# Fitting a minibinder to 7,8-dihydroneopterin aldolase

How do you cover an exposed hydrophobic patch when charged side chains sit right beside it? This site on 7,8-dihydroneopterin aldolase from Acidobacteriota mixes methionine, isoleucine and valine with arginine, lysine and open backbone groups. A binder has to bury the greasy parts while leaving the polar ones a partner or access to water. Ours is a three-helix minibinder of 65 residues.

Target sequence: MGPRLRPGREGSRLNDRIFIEGIKFHGYHGLTRMERQIGVRLSVDVSLWIDLERSARSDSVRYTVDYRKVHERVVAIGRGSSHKLLESFVASLLDALFDEFKVDRIAVRVRKETPVLDGIVDSVGVEMVRAREEWAAR

Starting binder: MKTLGQEMAEAYKRDGDQEGKIFFAVYKEAARQDGGGEESMPEEDNKRYVRGSREFADEFERELQ

Predicted starting complex, target first:
């Protein structure tokens, strides 16, 4: 009989995640014509919450998320689509990632590293964090 | 058919539209940061950004002279 998970008590399994940061590609997302026609430099961070106990014990990729596939999916969507709002682009990433990976929660942060605004900034961006059941209920 | 550089330069001259000028400054800053010897993007992605941006910037600047 396995242990029953309790939010805020066990912590480690509810907090276990795999992440990949700084996925970089050239994309055509933005409200301005320049952004949609010439493009912007984009950087994406993804965190995926999944219980890592089994993979840690077995040393088997079978029980975890292959971050190489996460990278591949993000780049394919980012290069192959054009959204006016970063929120819409992030939503499309959440859809694809929840569909492909058996994880409990995903955080996606997208940064424009060449934002079209009057001033020099390092980046502007959007981050969305969603549980699977929360996202499915939309 | 006008190029994007011509169109943005005309918009600036006609209406004071700042989009082209702002993008020009953004591109120059990105190029300056990369010019330190390293590019931050995959090679193919960087080539697309640099070519599109340089072509725009050259045309935009020429039209404003």
């Amino acid at each position: 009989m396995g242990p029953r998970l309790r939010p805020g008590r066990e912590g480690s399994r509810l907090n276990d995640r795999i992440f990949i940061e700084g996925i970089k590609f050239h994309g055509y997302h933005g409200l301005t014509r320049m952004e949609r026609q010439i493009g912007v430099r984009l950087s994406v961070d993804v965190s995926l919450w999944i219980d890592l106990e089994r993979s840690a014990r077995s040393d088997s990729v079978r029980y975890t998320v292959d971050y190489r596939k996460v990278h591949e999916r993000v780049v394919a969507i980012g290069r192959g689509s054009s959204h006016k709002l970063l929120e819409s682009f992030v939503a499309s990433l959440l859809d694809a990632l929840f569909d492909e990976f058996k994880v409990d929660r995903i955080a996606v942060r997208v940064r424009k590293e060449t934002p079209v605004l009057d001033g020099i900034v390092d980046s502007v961006g959007v981050e969305m964090v969603r549980a699977r059941e929360e996202w499915a209920a939309r | 058919m006008k190029t994007l550089g011509q169109e943005m330069a005309e918009a600036y001259k006609r209406d004071g539209d700042q989009e082209g000028k702002i993008f020009f400054a953004v591109y120059k800053e990105a190029a300056r940061q990369d010019g330190g010897g390293e590019e931050s993007m995959p090679e193919e992605d960087n080539k697309r950004y640099v070519r599109g941006s340089r072509e725009f910037a050259d045309e935009f600047e020429r039209e404003l002279q």

All structures here are models, and their binding outcomes are computed rather than measured. Each candidate is made from the best design so far and compared with it.

## Candidate 1: D to F at position 34

Binder D34, on helix 2, forms a salt bridge with target R41. Phenylalanine here yields a binder predicted to grip the target about as firmly as the start, so the mutation is not kept.

The ring packs against target R41. Elsewhere, binder Y27 gains contacts with target I38 and G39, while binder E19 loses its hydrogen bonds to the target backbone. The gains and losses may simply cancel.

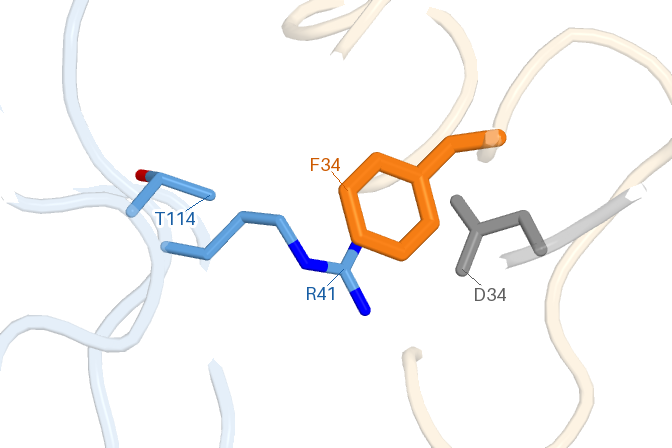
D to F at position 34, with the old side chain in gray, the new one in orange, and target R41 and T114 in blue. Here and below, any dashes link polar atoms that lie close in one sampled model; a bond that most other predictions lack is treated as absent in the text.

## Candidate 2: M to A at position 8

Binder M8, on helix 1, rests against target M34. With alanine in its place, the binder is predicted to bind less readily, and M8 stays.

The variant has no reliable modelled pose. A plausible reading is that a methyl group is too short to cover the target's methionine.

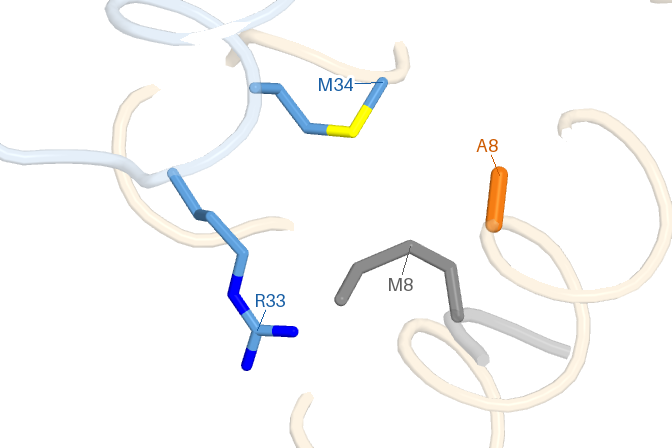
M to A at position 8, overlaid on the earlier design's pose, with target R33 and M34.

## Candidate 3: Y to D at position 49

Binder Y49, on helix 3, lies against target H26, R41 and T114. Consider aspartate here, which tends to worsen predicted binding and is set aside.

An acid near arginine sounds attractive, but no dependable pose emerges to show such a pairing. Losing a broad ring probably costs more than the charge can repay.

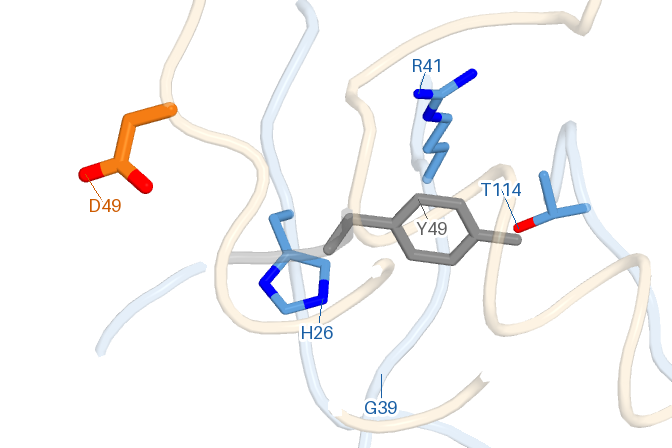
Y to D at position 49, placed on the earlier design's pose, with target H26, G39, R41 and T114.

## Candidate 4: S to Y at position 40

Binder S40, in the loop between helices 2 and 3, only grazes target K24 and E113. Swapping in tyrosine is expected to leave a weaker binder, so serine remains.

The placement of this variant is uncertain. The loop may lack room for a large ring, though the contacts do not establish that.

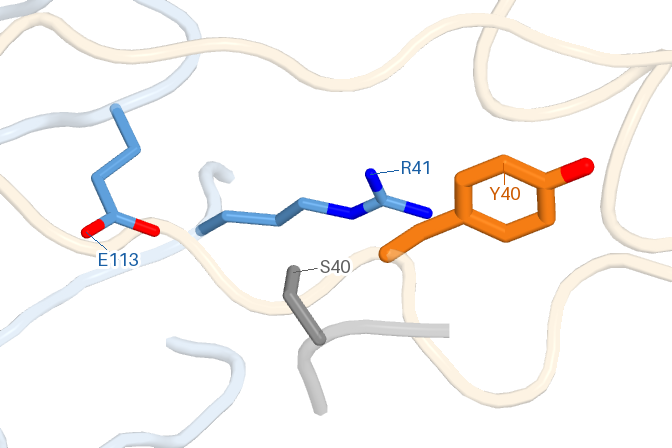
S to Y at position 40, superimposed on the earlier design's pose, with target R41 and E113.

## Candidate 5: Y to L at position 49

Leucine replaces the binder ring that meets target H26, R41 and T114. Basically, this pushes predicted binding downward, and Y49 is retained.

There is no trustworthy pose to inspect. Since an acid and an aliphatic side chain both fall short, the position probably needs something more particular to tyrosine, such as its flat shape, reach or hydroxyl.

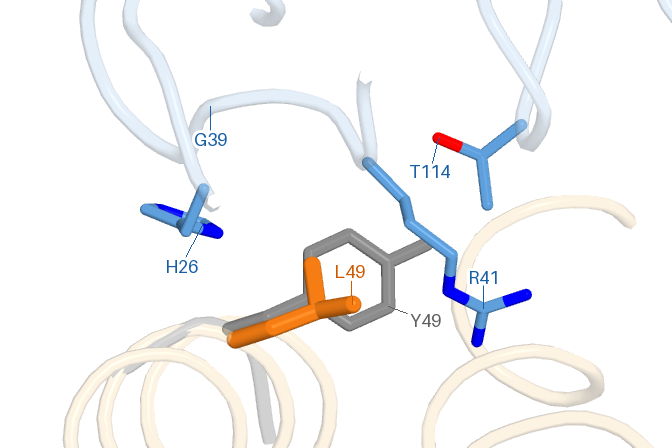
Y to L at position 49, with target H26, G39, R41 and T114.

## Candidate 6: M to W at position 8 and F to V at position 56

Binder M8 touches target M34, and binder F56, on helix 3, covers target M34 and I38. The pair yields a binder predicted to grip less firmly, and neither mutation is carried forward.

The model cannot place the variant with confidence. Tryptophan could crowd the patch, or valine could leave it uncovered, but the two effects cannot be separated.

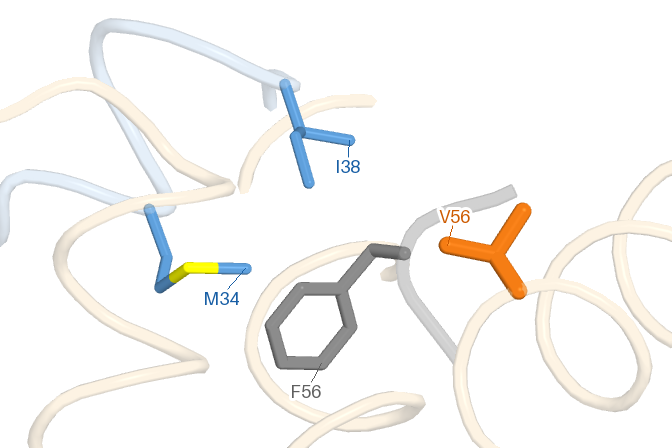
F to V at position 56, overlaid on the earlier design's pose, with target M34 and I38.

## Candidate 7: L to I at position 4 and D to Y at position 34

Binder L4, on helix 1, sits against target M34, Q37 and I38, while binder D34 pairs with target R41. Carrying both mutations, the binder is predicted to bind less readily, so the start remains the best design so far.

No clear binding arrangement emerges. Isoleucine branches close to the backbone and may suit this helix less well than leucine, but either mutation could be responsible.

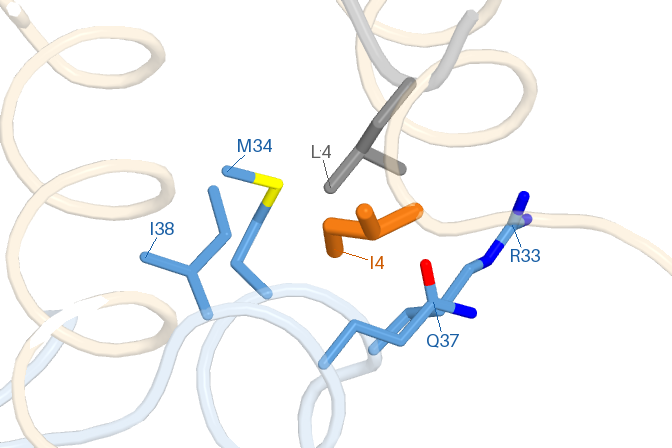
L to I at position 4, placed on the earlier design's pose, with target R33, M34, Q37 and I38.

## Candidate 8: F to A at position 23

Binder F23, on helix 2, contacts target M34, I38 and V116. Consider trimming it to alanine, which improves predicted binding by a large margin. This becomes the best design so far.

A23 still touches target M34 and V116. Binder Y27 now packs against target I38 and V116 and hydrogen bonds to the backbone of target G39. In exchange, binder L4 loses target I38, and binder E19 gives up its backbone hydrogen bonds.

The phenylalanine may have been keeping helix 2 from seating well. Y27 also engages in candidate 1 without a net gain, so relief of crowding is likely part of the explanation. A side chain can make plenty of contacts and still be too big.

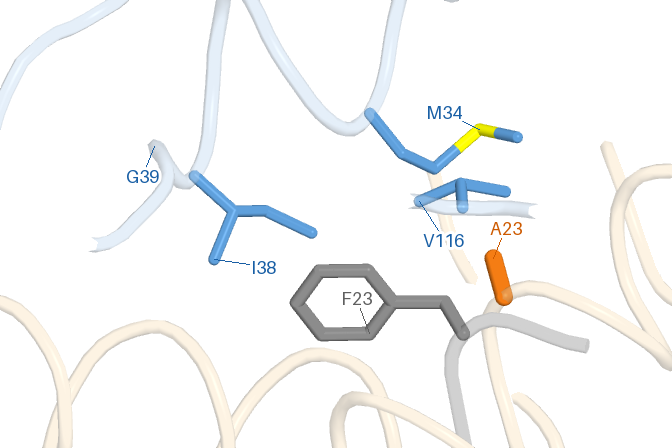
F to A at position 23, with target M34, I38, G39 and V116.

## Candidate 9: E to D at position 7

Binder E7, on helix 1, makes a salt bridge with target R33. Swapping in aspartate is expected to leave an about equally good binder, so E7 stays.

The shorter acid keeps the bridge, and binder L4 regains target I38. Arginine is presumably flexible enough to meet either length.

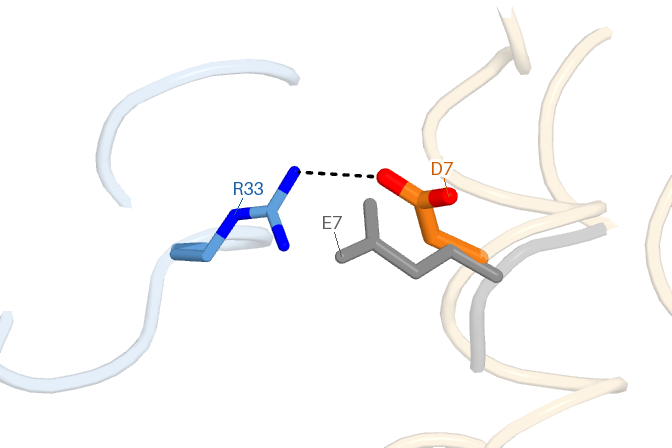
E to D at position 7, with target R33.

## Candidate 10: G to K at position 52

Binder G52, on helix 3, makes only glancing contact with target I38. Lysine pushes predicted binding sharply upward and is carried forward.

K52 lies against target Y28 and I38 and hydrogen bonds to the backbone of target Q37. Binder L4 also recovers target I38. Lysine seems well suited to this mixed surface, with a hydrocarbon stem for packing and an amine for polar partners. Replacing glycine may steady the helix too.

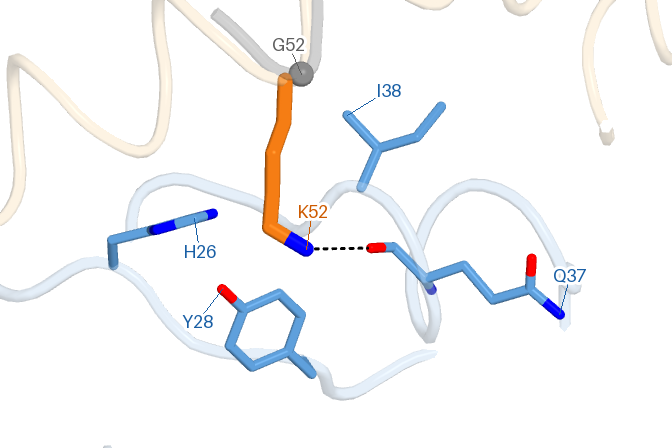
G to K at position 52, with target H26, Y28, Q37 and I38.

## Candidate 11: D to F at position 34

In the design carrying A23 and K52, binder D34 has no consistent target contact. Phenylalanine yields a binder predicted to grip more firmly, and it is kept.

The ring packs against target R41, while binder I22 loses target V116 and binder M41 loses target H26. In candidate 1 the same mutation costs a salt bridge. Here there is none to give up, which may be why the outcome depends on the background.

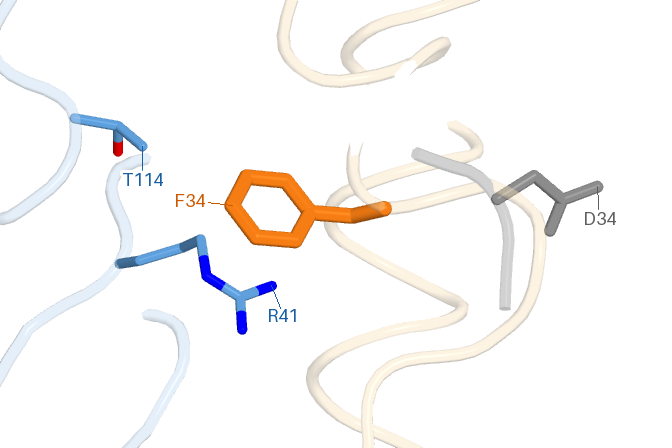
D to F at position 34, with target R41 and T114.

## Candidate 12: G to I at position 20 and E to D at position 38

Binder G20, on helix 2, has no regular partner on the target, and binder E38, in the loop, just brushes target R41. With both mutations, the binder is predicted to bind more readily and becomes the best design so far.

D38 forms a salt bridge with target R41, and I20 lightly touches target M34. Nearby packing shifts: binder I22 and A23 pick up target V116, while binder Y27 leaves it and packs against target M34, losing a hydrogen bond to that residue's backbone. The salt bridge and a firmer helix could each contribute, but neither mutation is tested alone.

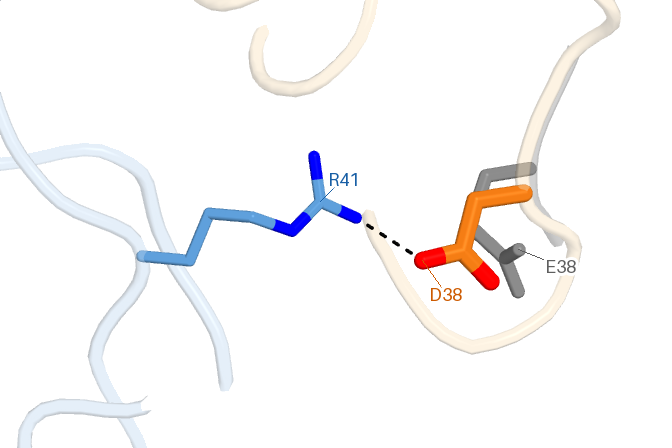
E to D at position 38, with target R41.

## Candidate 13: F to Y at position 34

Binder F34 rests on target R41. Consider tyrosine, which tends to leave predicted binding alone, so F34 remains.

Y34 packs against the same arginine, and binder L4 loses contact with target R33. The ring appears to do the work, with little added by the hydroxyl.

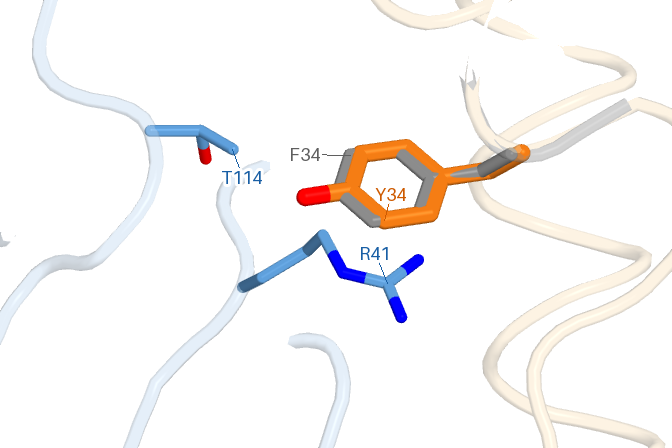
F to Y at position 34, with target R41 and T114.

## Candidate 14: S to D at position 40

Binder S40 now skims only target K24. Swapping in aspartate is expected to leave the binder about as good as before, and the mutation is not adopted.

D40 stays at the fringe of target K24 without forming a salt bridge. Opposite charges probably gain little when both remain surrounded by water.

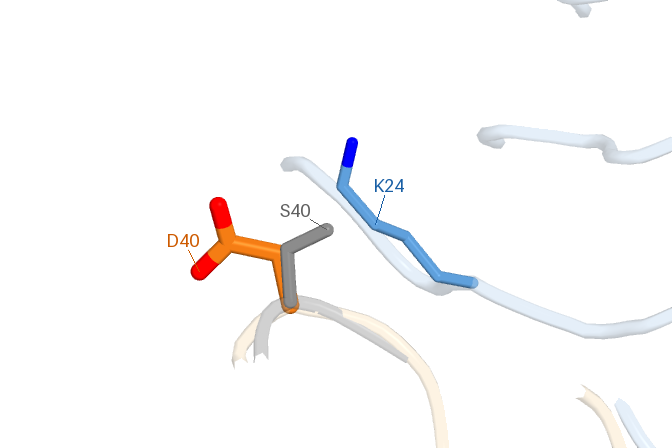
S to D at position 40, with target K24.

## Candidate 15: I to L at position 22

Binder I22, on helix 2, lies along target loop residues V116, L117 and D118. Basically, leucine moves predicted binding nowhere, and I22 is retained.

L22 meets the same residues, suggesting that this spot accepts either branching pattern in a hydrophobic side chain of this size.

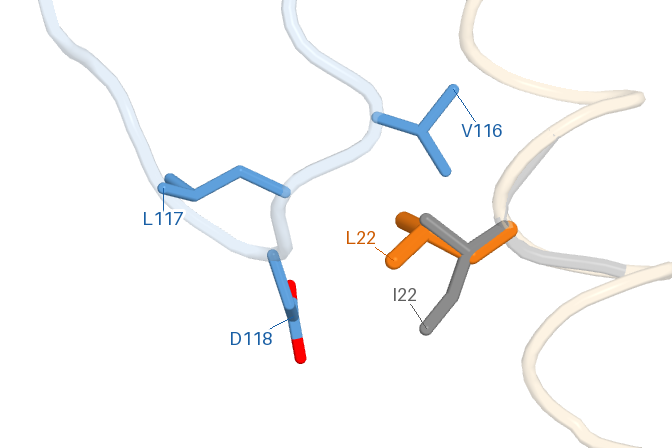
I to L at position 22, with target V116, L117 and D118.

## Candidate 16: F to I at position 34

Isoleucine replaces the binder ring lying against target R41. This yields a binder predicted to grip less firmly, so F34 stays.

I34 makes no lasting target contact. Binder D38 also loses its bridge to target R41 and ends up near the like charge of target E113, although binder S40 gains packing with target K24. A flat ring, whether phenylalanine or tyrosine, may hold the arginine where D38 can reach it.

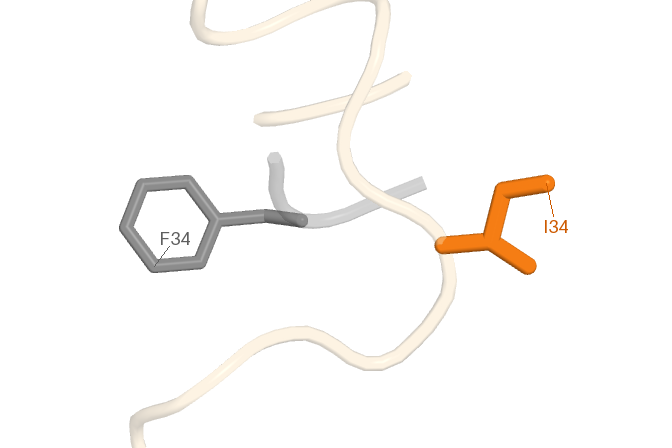
F to I at position 34, with the old binder laid onto the new pose and no target residue close enough to draw.

## Candidate 17: L to Q at position 4 and E to K at position 19

Binder L4 contacts target R33, M34, Q37 and I38, and binder E19, on helix 2, leans on target T32. With both replaced, the binder is predicted to bind far less readily, and the pair is dropped.

Q4 only grazes target Q37, and K19 makes faint contact with target T32, M34 and V116. Lost hydrophobic packing is a likely cause, and a positive charge in the region of target R33 may add to it. Their shares are unknown.

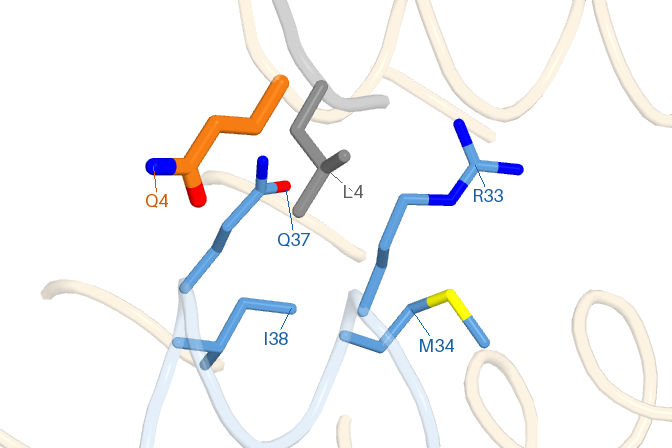
L to Q at position 4, with target R33, M34, Q37 and I38.

## Candidate 18: Y to L at position 27 and S to F at position 53

Binder Y27 covers target M34 and I38 and hydrogen bonds to the backbone of target G39. Binder S53, on helix 3, scarcely reaches target I38. Consider the two mutations together, which worsen predicted binding greatly and are not kept.

No convincing pose results. Leucine cannot make the tyrosine's side-chain hydrogen bond, and phenylalanine might overfill the space beside target I38. Either or both could explain the drop.

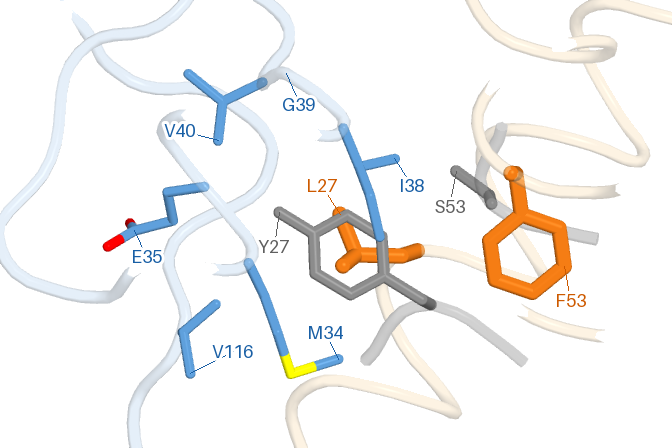
Y to L at position 27 and S to F at position 53, with target M34, E35, I38, G39, V40 and V116.

## The resulting design

The overall best is candidate 12, with a confidently modelled interface and far better predicted binding than the start. It carries G to I at position 20, F to A at position 23, D to F at position 34, E to D at position 38 and G to K at position 52.

Final sequence: MKTLGQEMAEAYKRDGDQEIKIAFAVYKEAARQFGGGDESMPEEDNKRYVRKSREFADEFERELQ

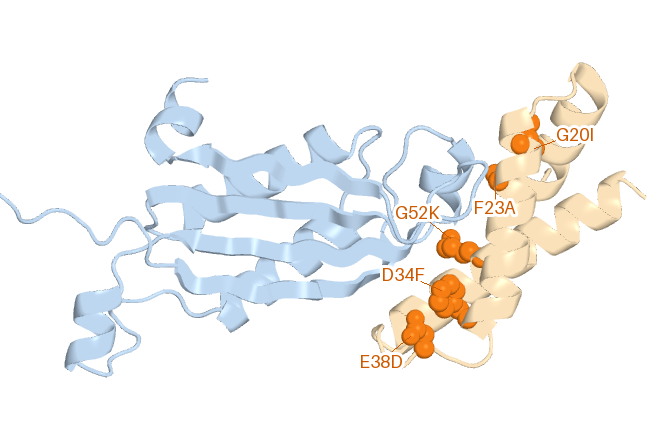
The whole final complex, with the target in pale blue, the binder in pale orange and the side chains that differ from the start as orange spheres.

## What this target wants from a binder

The predictions favor covering target M34 and I38 without crowding them. Binder L4, M8, Y27 and F56 supply that cover, helped by a small side chain at position 23 and the long stem of K52. Y27 also offers a hydrogen bond to the backbone of target G39. Beside this patch, binder position 22 takes isoleucine or leucine, and position 7 takes either acid opposite target R33.

Around target R41, the models favor aromatic rings with polar support: phenylalanine or tyrosine at binder position 34, tyrosine at 49, a salt bridge from D38 and a hydrogen bond from N46. Binder M41, P42, D45 and R48 extend the interface over target K24 to H26, though no candidate tests them.

The predictions argue against bulky rings at binder positions 23 and 40, alanine at 8, and trading the rings at 34 or 49 for branched aliphatic side chains. Changes at binder positions 4, 19, 27, 53 and 56 also deserve caution, although that evidence comes only from paired mutations.